Client: The target is TsaE, a tRNA threonylcarbamoyladenosine biosynthesis protein from Bacillota: MMHQENKTAKRTLVVETPSETRCLGKLLGEQLKGGEVILLAGSLGAGKTTMVQGIAAGLGIQEHVKSPSFVLERIYRGRLVLHHFDFYRLTQEDILESGLLYDIDDSAVVAIEWPERAGEALPDSTLKVNIGFHEECLDSRPVKSENKCRITLETSEARWVEVIETIWRHRNENG

My starting design is a 72-residue minibinder: MRVRGNYFFITADVADESPPGDERPLDANIYAEAGRILREHPDAELILLSMRALPDGRTARVRYLFKFLHPQ

Here is the predicted structure of the unmutated complex.
């Protein structure tokens, strides 16, 4: 009997525009049922916030995104409540000792940028998203699509394994 | 006011009528309220804030996280 399919999925997609990143985020957001923790790691400027904007769209959130100084958590209301954290400026001590993650309703969705700042204060994740710049080199020469991004989706929850595999198959069938 | 260890939270509603792409009026309101809170808690420092828009489209609910400078 095979047990491997109960555990994990890890798939990498290449996107060419911020609009594609947002579209992928929307597909993920449409699958949210509440209580998910989404970790967004990867290069500065590679599209982590764009992914969250897509996720918010998939939740039906229509609020304007505002970025006042020192606002490190944004809370949005759609068909589910979304807590969007950016941990870039926080220390692990601040996250752990303040208990800011303990106050979140179990039915809400949490999306965390720069999750590595939390260290051991980080909650167990439903979905890990890594976004980096894609380097496609035939011979190390500059490529016209240097702004392509590589998005890796990883999960160990059975329902999300199926979500990720469905998205991956769909892109290959339409390829 | 909610206290946890050497940290405390205070929630306040501030006006948010900033136009898209210019958040300076919202920032001013957020910091004016932070200043009011700090006058009541002179031994604290502001660590972060979280915010959400209220349904009226003109109000932001801000939760301020402060840390006491000297544990009590």
């Amino acid at each position: 009997m095979m047990h491997q399919e109960n555990k994990t999925a890890k798939r990498t997609l290449v996107v060419e525009t911020p609009s594609e990143t947002r579209c992928l985020g929307k597909l993920l957001g449409e699958q949210l049922k509440g209580g998910e923790v989404i970790l967004l790691a990867g290069s500065l400027g590679a599209g982590k916030t764009t992914m969250v904007q897509g996720i918010a769209a998939g939740l039906g959130i229509q609020e304007h995104v505002k970025s006042p100084s020192f606002v490190l958590e944004r809370i949005y209301r759609g068909r589910l409540v979304l807590h969007h954290f950016d941990f870039y400026r926080l220390t692990q001590e601040d996250i752990l000792e303040s208990g800011l993650l303990y106050d979140i309703d179990d039915s809400a969705v949490v999306a965390i940028e720069w999750p590595e700042r939390a260290g051991e204060a980080l909650p167990d994740s439903t979905l890990k998203v890594n976004i980096g710049f894609h380097e496609e080199c035939l011979d190390s020469r500059p490529v016209k699509s240097e702004n392509k991004c590589r998005i890796t989706l990883e999960t160990s929850e059975a329902r999300w394994v199926e979500v990720i595999e469905t998205i991956w198959r769909h892109r290959n069938e339409n390829g | 006011m909610r206290v946890r260890g050497n940290y405390f939270f205070i929630t306040a509603d501030v006006a948010d009528e900033s136009p898209p792409g210019d958040e300076r009026p919202l920032d001013a309101n957020i910091y004016a309220e932070a200043g009011r809170i700090l006058r009541e808690h002179p031994d604290a420092e502001l660590i972060l804030l979280s915010m959400r828009a209220l349904p009226d489209g003109r109000t932001a609910r801000v939760r301020y996280l402060f840390k006491f400078l000297h544990p009590q």

How does it sit on the target?

Consultant: All structures and binding outcomes here are computed predictions, not laboratory measurements. The binder's third strand pairs with the target, with backbone hydrogen bonds from Leu49 to target Leu72 and from Met51 to target Glu73 and Ile75. Nearby, binder Tyr7, Phe9 and Leu65 rest against the target stretch from Asp94 to Leu100. Binder Arg2, Arg63 and Lys67 form salt bridges with acidic target residues.

Client: Would Glu23→Asp, in the binder's first helix, tighten or loosen the grip on the target?

Consultant: Neither, according to the prediction, so the start remains the running best. Glu23 lies against target Lys66, and the shorter aspartate keeps that contact while forming a salt bridge with it. Both side chains offer the same negative charge, which may be why the difference hardly registers.

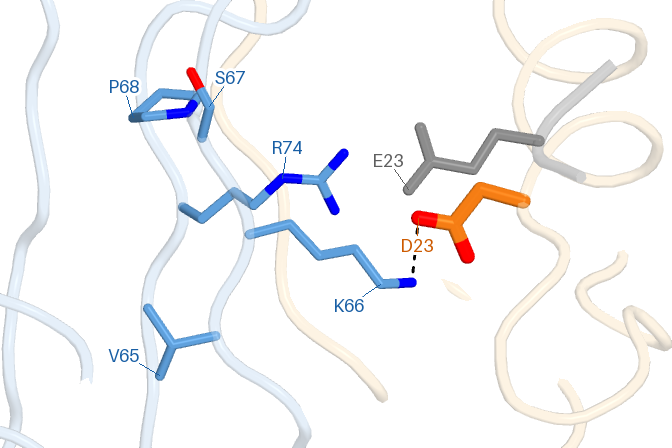
Glu23→Asp near target Lys66 and Arg74, with the old side chain in gray, the new one in orange and target residues in blue. Each close-up shows one of several predicted models, with close polar atoms joined by dashes; the text follows the consensus of the predictions, so the two can differ.

Client: Assume Arg52→Glu is introduced in the third strand. Is binding predicted to drop?

Consultant: No, it's predicted to rise. Arg52 touches target Ile75 but holds its positive charge close to target Arg77. Glutamate keeps the Ile75 contact and forms a salt bridge with Arg77. Turning repulsion into attraction probably explains the gain, even though binder Glu23 loses touch with target Lys66. Glu52 is carried forward.

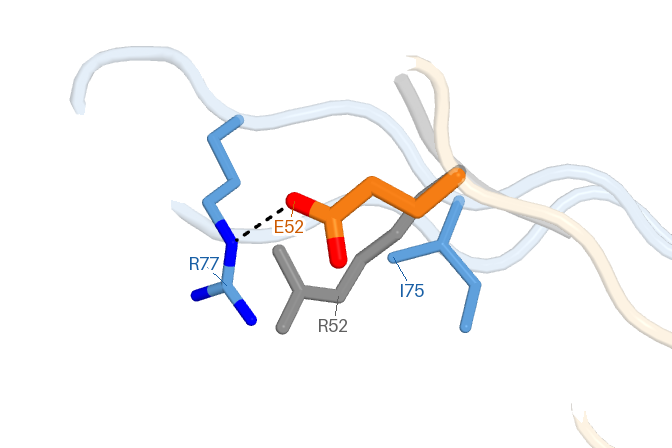
Arg52→Glu beside target Ile75 and Arg77.

Client: Do Phe9→Ala and Ser50→Lys together tend to improve or spoil binding?

Consultant: They are predicted to spoil it badly, and neither is kept. In the running best, Phe9 on the second strand leans on target Leu100, and Ser50 on the third hydrogen-bonds to target Glu73. The variant cannot be placed reliably on the target, so its contacts are unknown. Alanine may leave a hydrophobic gap, or lysine may be too long for serine's place, but the two effects can't be separated.

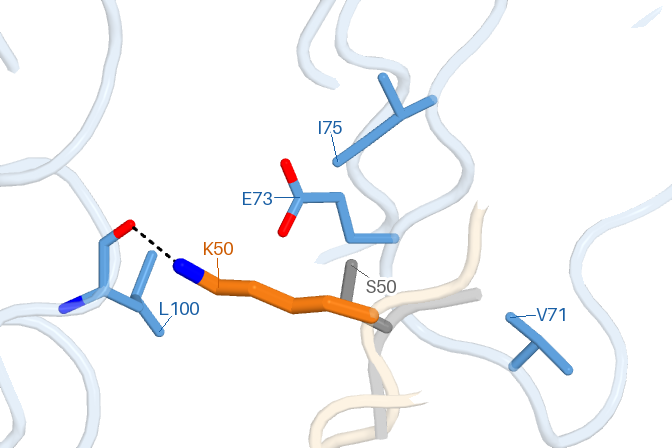
Ser50→Lys among target Val71, Glu73, Ile75 and Leu100.

Client: Would Lys67→Glu, on the fourth strand, tighten or loosen the grip?

Consultant: Loosen it greatly, by the prediction, so Lys67 stays. In the running best it forms salt bridges with target Glu93 and Asp94. With glutamate, no dependable binding arrangement emerges. The likely cause is a negative charge facing two acidic neighbors that a positive one had suited.

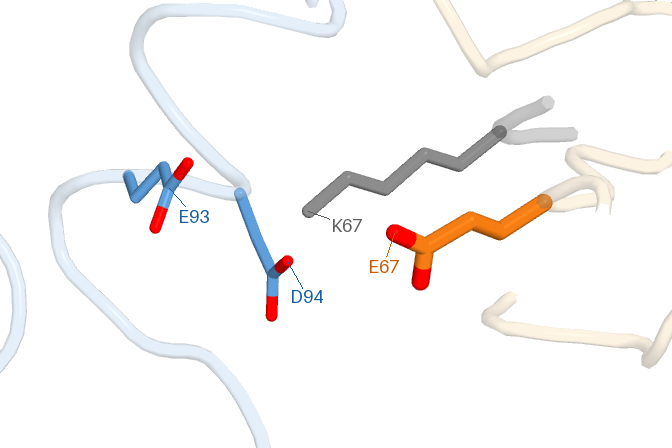
Lys67→Glu with target Glu93 and Asp94.

Client: Suppose the third strand takes Leu48→Asn. Is binding expected to drop?

Consultant: No, it's expected to rise, and Asn48 joins the running best. Leucine contacts target Leu72 and Leu90, whereas asparagine contacts target Val71 and Leu72 and hydrogen-bonds to the Leu72 backbone. Next door, binder Leu49 regains its backbone bond to Leu72, although some contacts elsewhere disappear, including the bridge from binder Lys67 to target Asp94. A polar amide may suit this spot beside the target's backbone better than a purely hydrophobic group does.

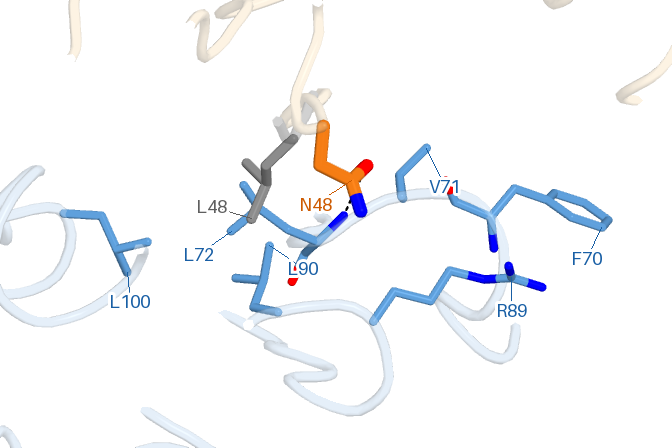
Leu48→Asn surrounded by target Phe70, Val71, Leu72 and Leu90.

Client: Tell me whether Ile47→Val with Lys67→Gly tends to improve or spoil binding.

Consultant: The pair spoils predicted binding severely and is set aside. At binder position 47, on the third strand, isoleucine and valine alike only graze target Leu90 and Asp94. Glycine gives up Lys67's salt bridge to target Glu93 and finds no lasting contact, and it may also make the strand floppier. That makes glycine a natural suspect, but valine could contribute too.

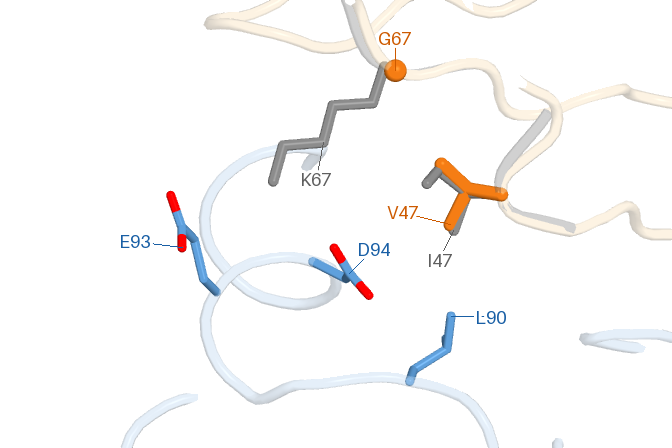
Ile47→Val and Lys67→Gly near target Leu90, Glu93 and Asp94.

Client: Would Tyr7→Asp, on the second strand, tighten or loosen the hold?

Consultant: Loosen it sharply, as modelled, so Tyr7 remains. The tyrosine lies across target Asp94, Glu97 and Ser98 and hydrogen-bonds to both the side chain and the backbone of Asp94. The aspartate variant has no trustworthy placement. It probably suffers both from losing the broad ring and from bringing negative charge to an acidic helix.

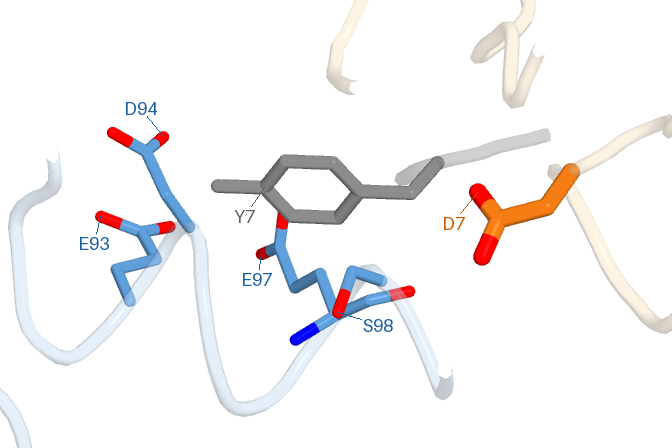
Tyr7→Asp beside target Glu93, Asp94, Glu97 and Ser98.

Client: Assume Tyr7→Gln and Leu49→Tyr go in together. Is binding predicted to drop?

Consultant: Yes, predicted to drop a long way, and the running best stands. Gln7 still hydrogen-bonds to the side chain of target Asp94 and reaches the backbone of target Ser98, but of tyrosine's packing contacts it keeps only target Glu97. Tyr49, like leucine, touches target Val71 and pairs with target Leu72. Binder Ser50 and Lys67 also lose their bonds to target Glu73 and Glu93, respectively. Thinner packing at position 7 is a plausible cause, though neither change is tested alone.

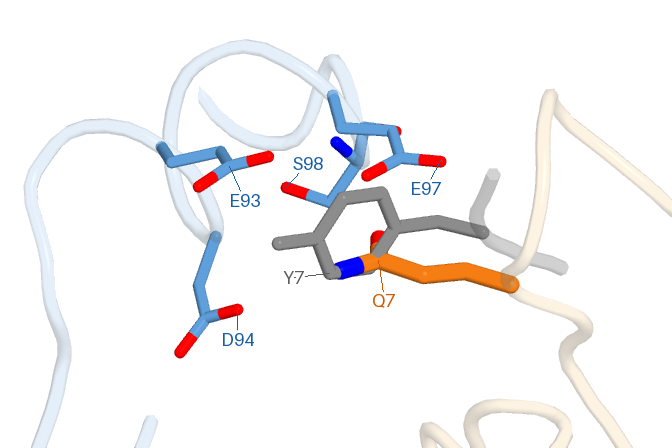
Tyr7→Gln with target Asp94, Glu97 and Ser98.

Client: Does Leu65→Thr, on the fourth strand, tend to improve or spoil binding?

Consultant: It tends to spoil it in the prediction, so leucine is retained. Leu65 rests on target Ser98, while the smaller threonine only skims Ser98 and Leu100. Binder Phe9 loses its contacts with those same residues, and binder Arg2 its bridge to target Asp103. New contacts elsewhere don't compensate. Leucine's bulk may help hold this patch together.

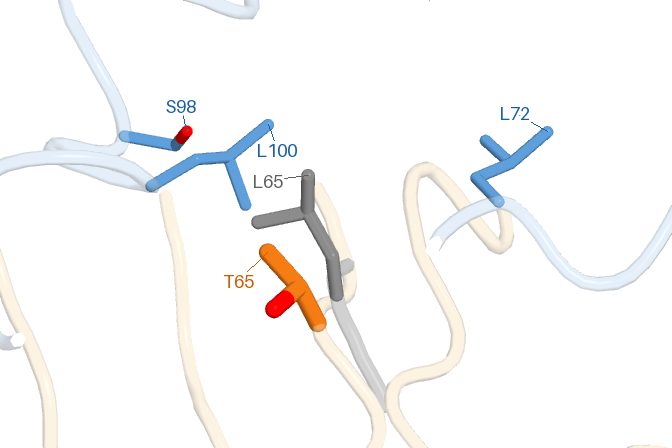
Leu65→Thr near target Leu72, Ser98 and Leu100.

Client: Would Arg2→Phe, on the first strand, tighten or loosen the grip?

Consultant: Likely neither: computed binding is about level, and the change isn't adopted. Arginine's salt bridge to target Asp103 gives way to a glancing touch from the ring, while binder Ile47 settles against target Asp94. The bridge seems dispensable, perhaps because binder Arg63 can also pair with Asp103.

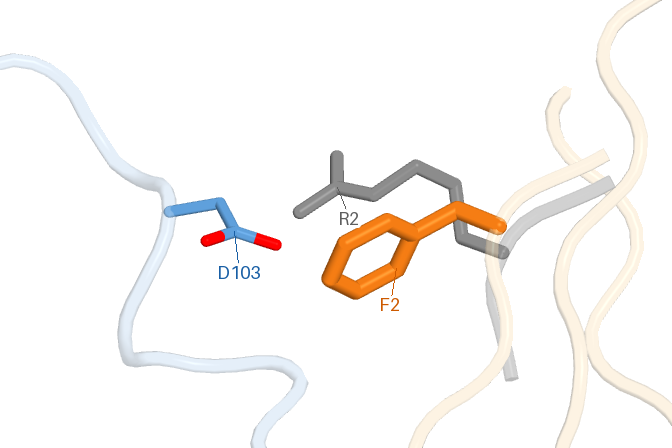
Arg2→Phe next to target Asp103.

Client: With Asn48→Gln, is binding predicted to drop?

Consultant: No, it's predicted to stay level, and the running best keeps Asn48. Glutamine maintains the contacts with target Val71 and Leu72 and adds target Leu90, but lacks asparagine's hydrogen bond to the Leu72 backbone. That bond alone is therefore unlikely to explain asparagine's advantage over leucine. The polarity that the two amides share fits the results better.

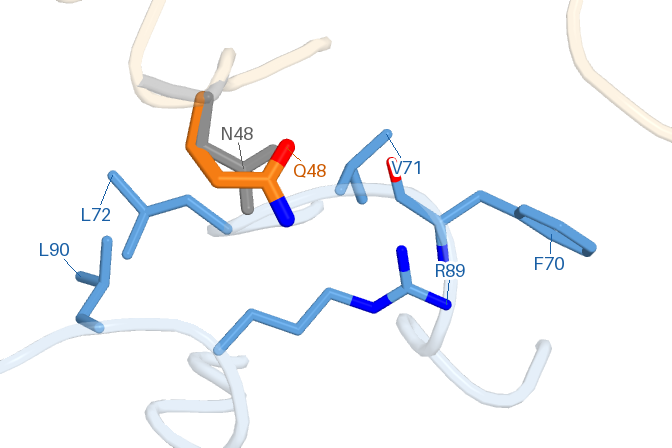
Asn48→Gln among target Phe70, Val71, Leu72 and Leu90.

Client: Do Tyr31→Phe, in the first helix, and Ile47→Thr tend to improve or spoil binding?

Consultant: Together they are expected to spoil it heavily, so both are left behind. Phe31 sits more fully against target Phe70 than tyrosine does, and Thr47 brushes target Leu90 and Asp94 just as isoleucine does. Binder Met51 gains a contact with target Val71, while binder Phe9 loses target Leu100. These small shifts don't explain so large a fall.

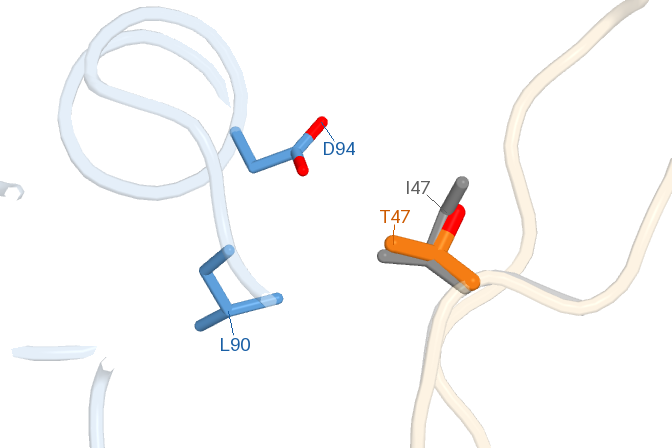
Ile47→Thr beside target Leu90 and Asp94.

Client: Would Asp27→Phe with Leu49→Phe tighten or loosen the grip?

Consultant: Tighten it greatly, the prediction says, and both enter the running best. Asp27, in the first helix, has no consistent contact with the target, whereas Phe27 reaches target Val71. Phe49 preserves leucine's contact with Val71 and its backbone bond to target Leu72. Binder Met51 now meets Val71 too, and binder Asn48 adds a hydrogen bond to the backbone of target Phe70 and a contact with target Leu90. A hydrophobic cluster around Val71 is the probable benefit, with credit going to the pair.

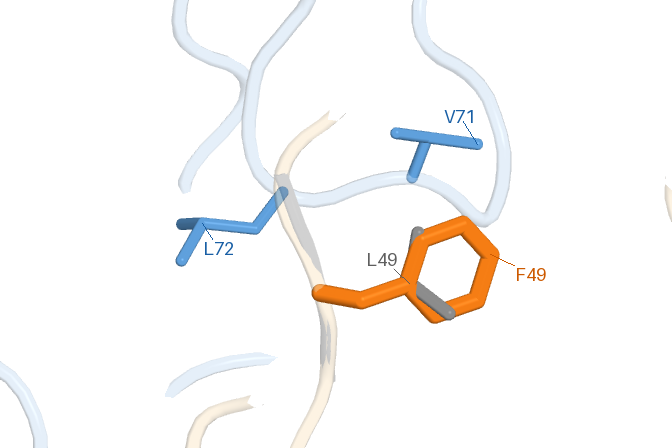
Leu49→Phe with target Val71 and Leu72.

Client: Assume Lys67→Arg is introduced. Is binding predicted to drop?

Consultant: No, it's predicted to hold steady, so lysine stays. Lysine's salt bridge to target Glu93 is exchanged for one from arginine to target Asp94. Set beside the glutamate variant, this suggests that positive charge here matters more than which acid it pairs with.

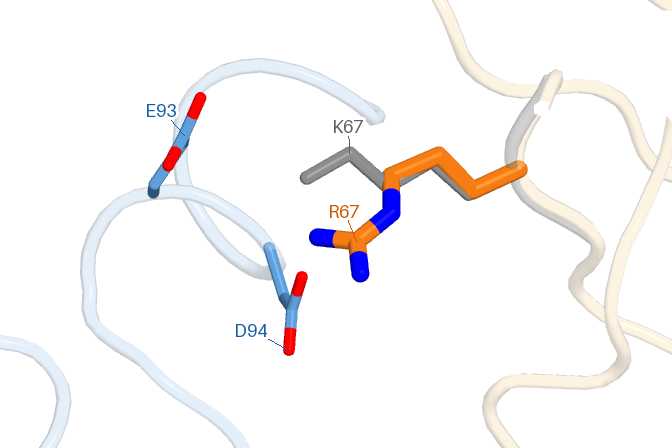
Lys67→Arg near target Glu93 and Asp94.

Client: Does Phe49→Asn tend to improve or spoil binding?

Consultant: It tends to spoil modelled binding, so Phe49 is kept. Asparagine retains the backbone bond to target Leu72 but loses the ring's contact with target Val71. Binder Asn48 also lets go of target Phe70 and Leu90, and binder Tyr7 of the backbone of target Asp94. Strand pairing apparently works better here with a hydrophobic side chain covering the valine.

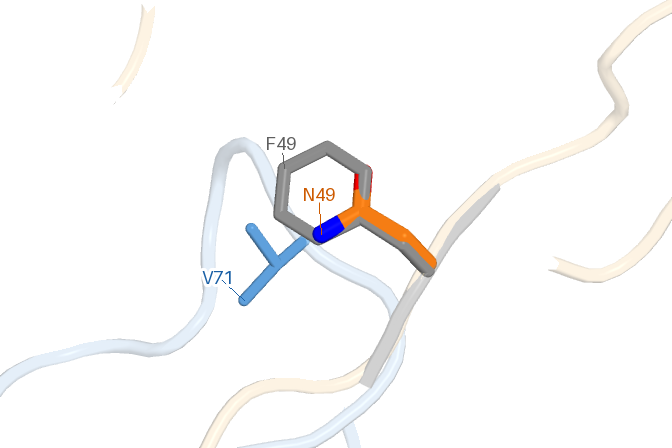
Phe49→Asn beside target Val71.

Client: Which design ranks best overall?

Consultant: The one carrying Asp27→Phe, Leu48→Asn, Leu49→Phe and Arg52→Glu. It is predicted to bind far better than the start, and its interface is modelled with confidence. Its sequence is: MRVRGNYFFITADVADESPPGDERPLFANIYAEAGRILREHPDAELINFSMEALPDGRTARVRYLFKFLHPQ

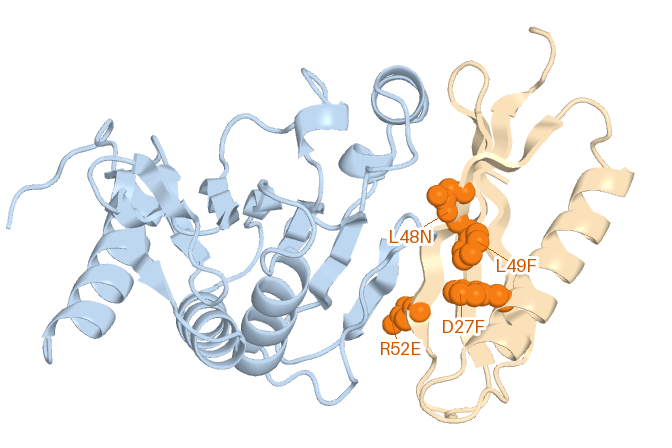
The whole final complex, with the target in pale blue, the binder in pale orange and the side chains that differ from the start as orange spheres.

Client: What does this target want from a binder?

Consultant: The predictions favor a strand paired with the target's backbone from Leu72 to Ile75. Around it, they favor hydrophobic binder side chains against target Val71, as Phe27, Phe49 and Met51 provide, along with an amide at position 48 and an acid at 52 facing target Arg77. Against the target's acidic helix, they favor tyrosine at binder position 7 and lysine or arginine at 67, with leucine at 65 on target Ser98. Binder positions 2 and 23 tolerate the alternatives tried.

The predictions argue against acids at binder positions 7 and 67, arginine at 52, and small polar side chains at 49 and 65. They also suggest keeping the binder's Phe9, Tyr31, Ile47 and Ser50, though that evidence comes only from paired changes.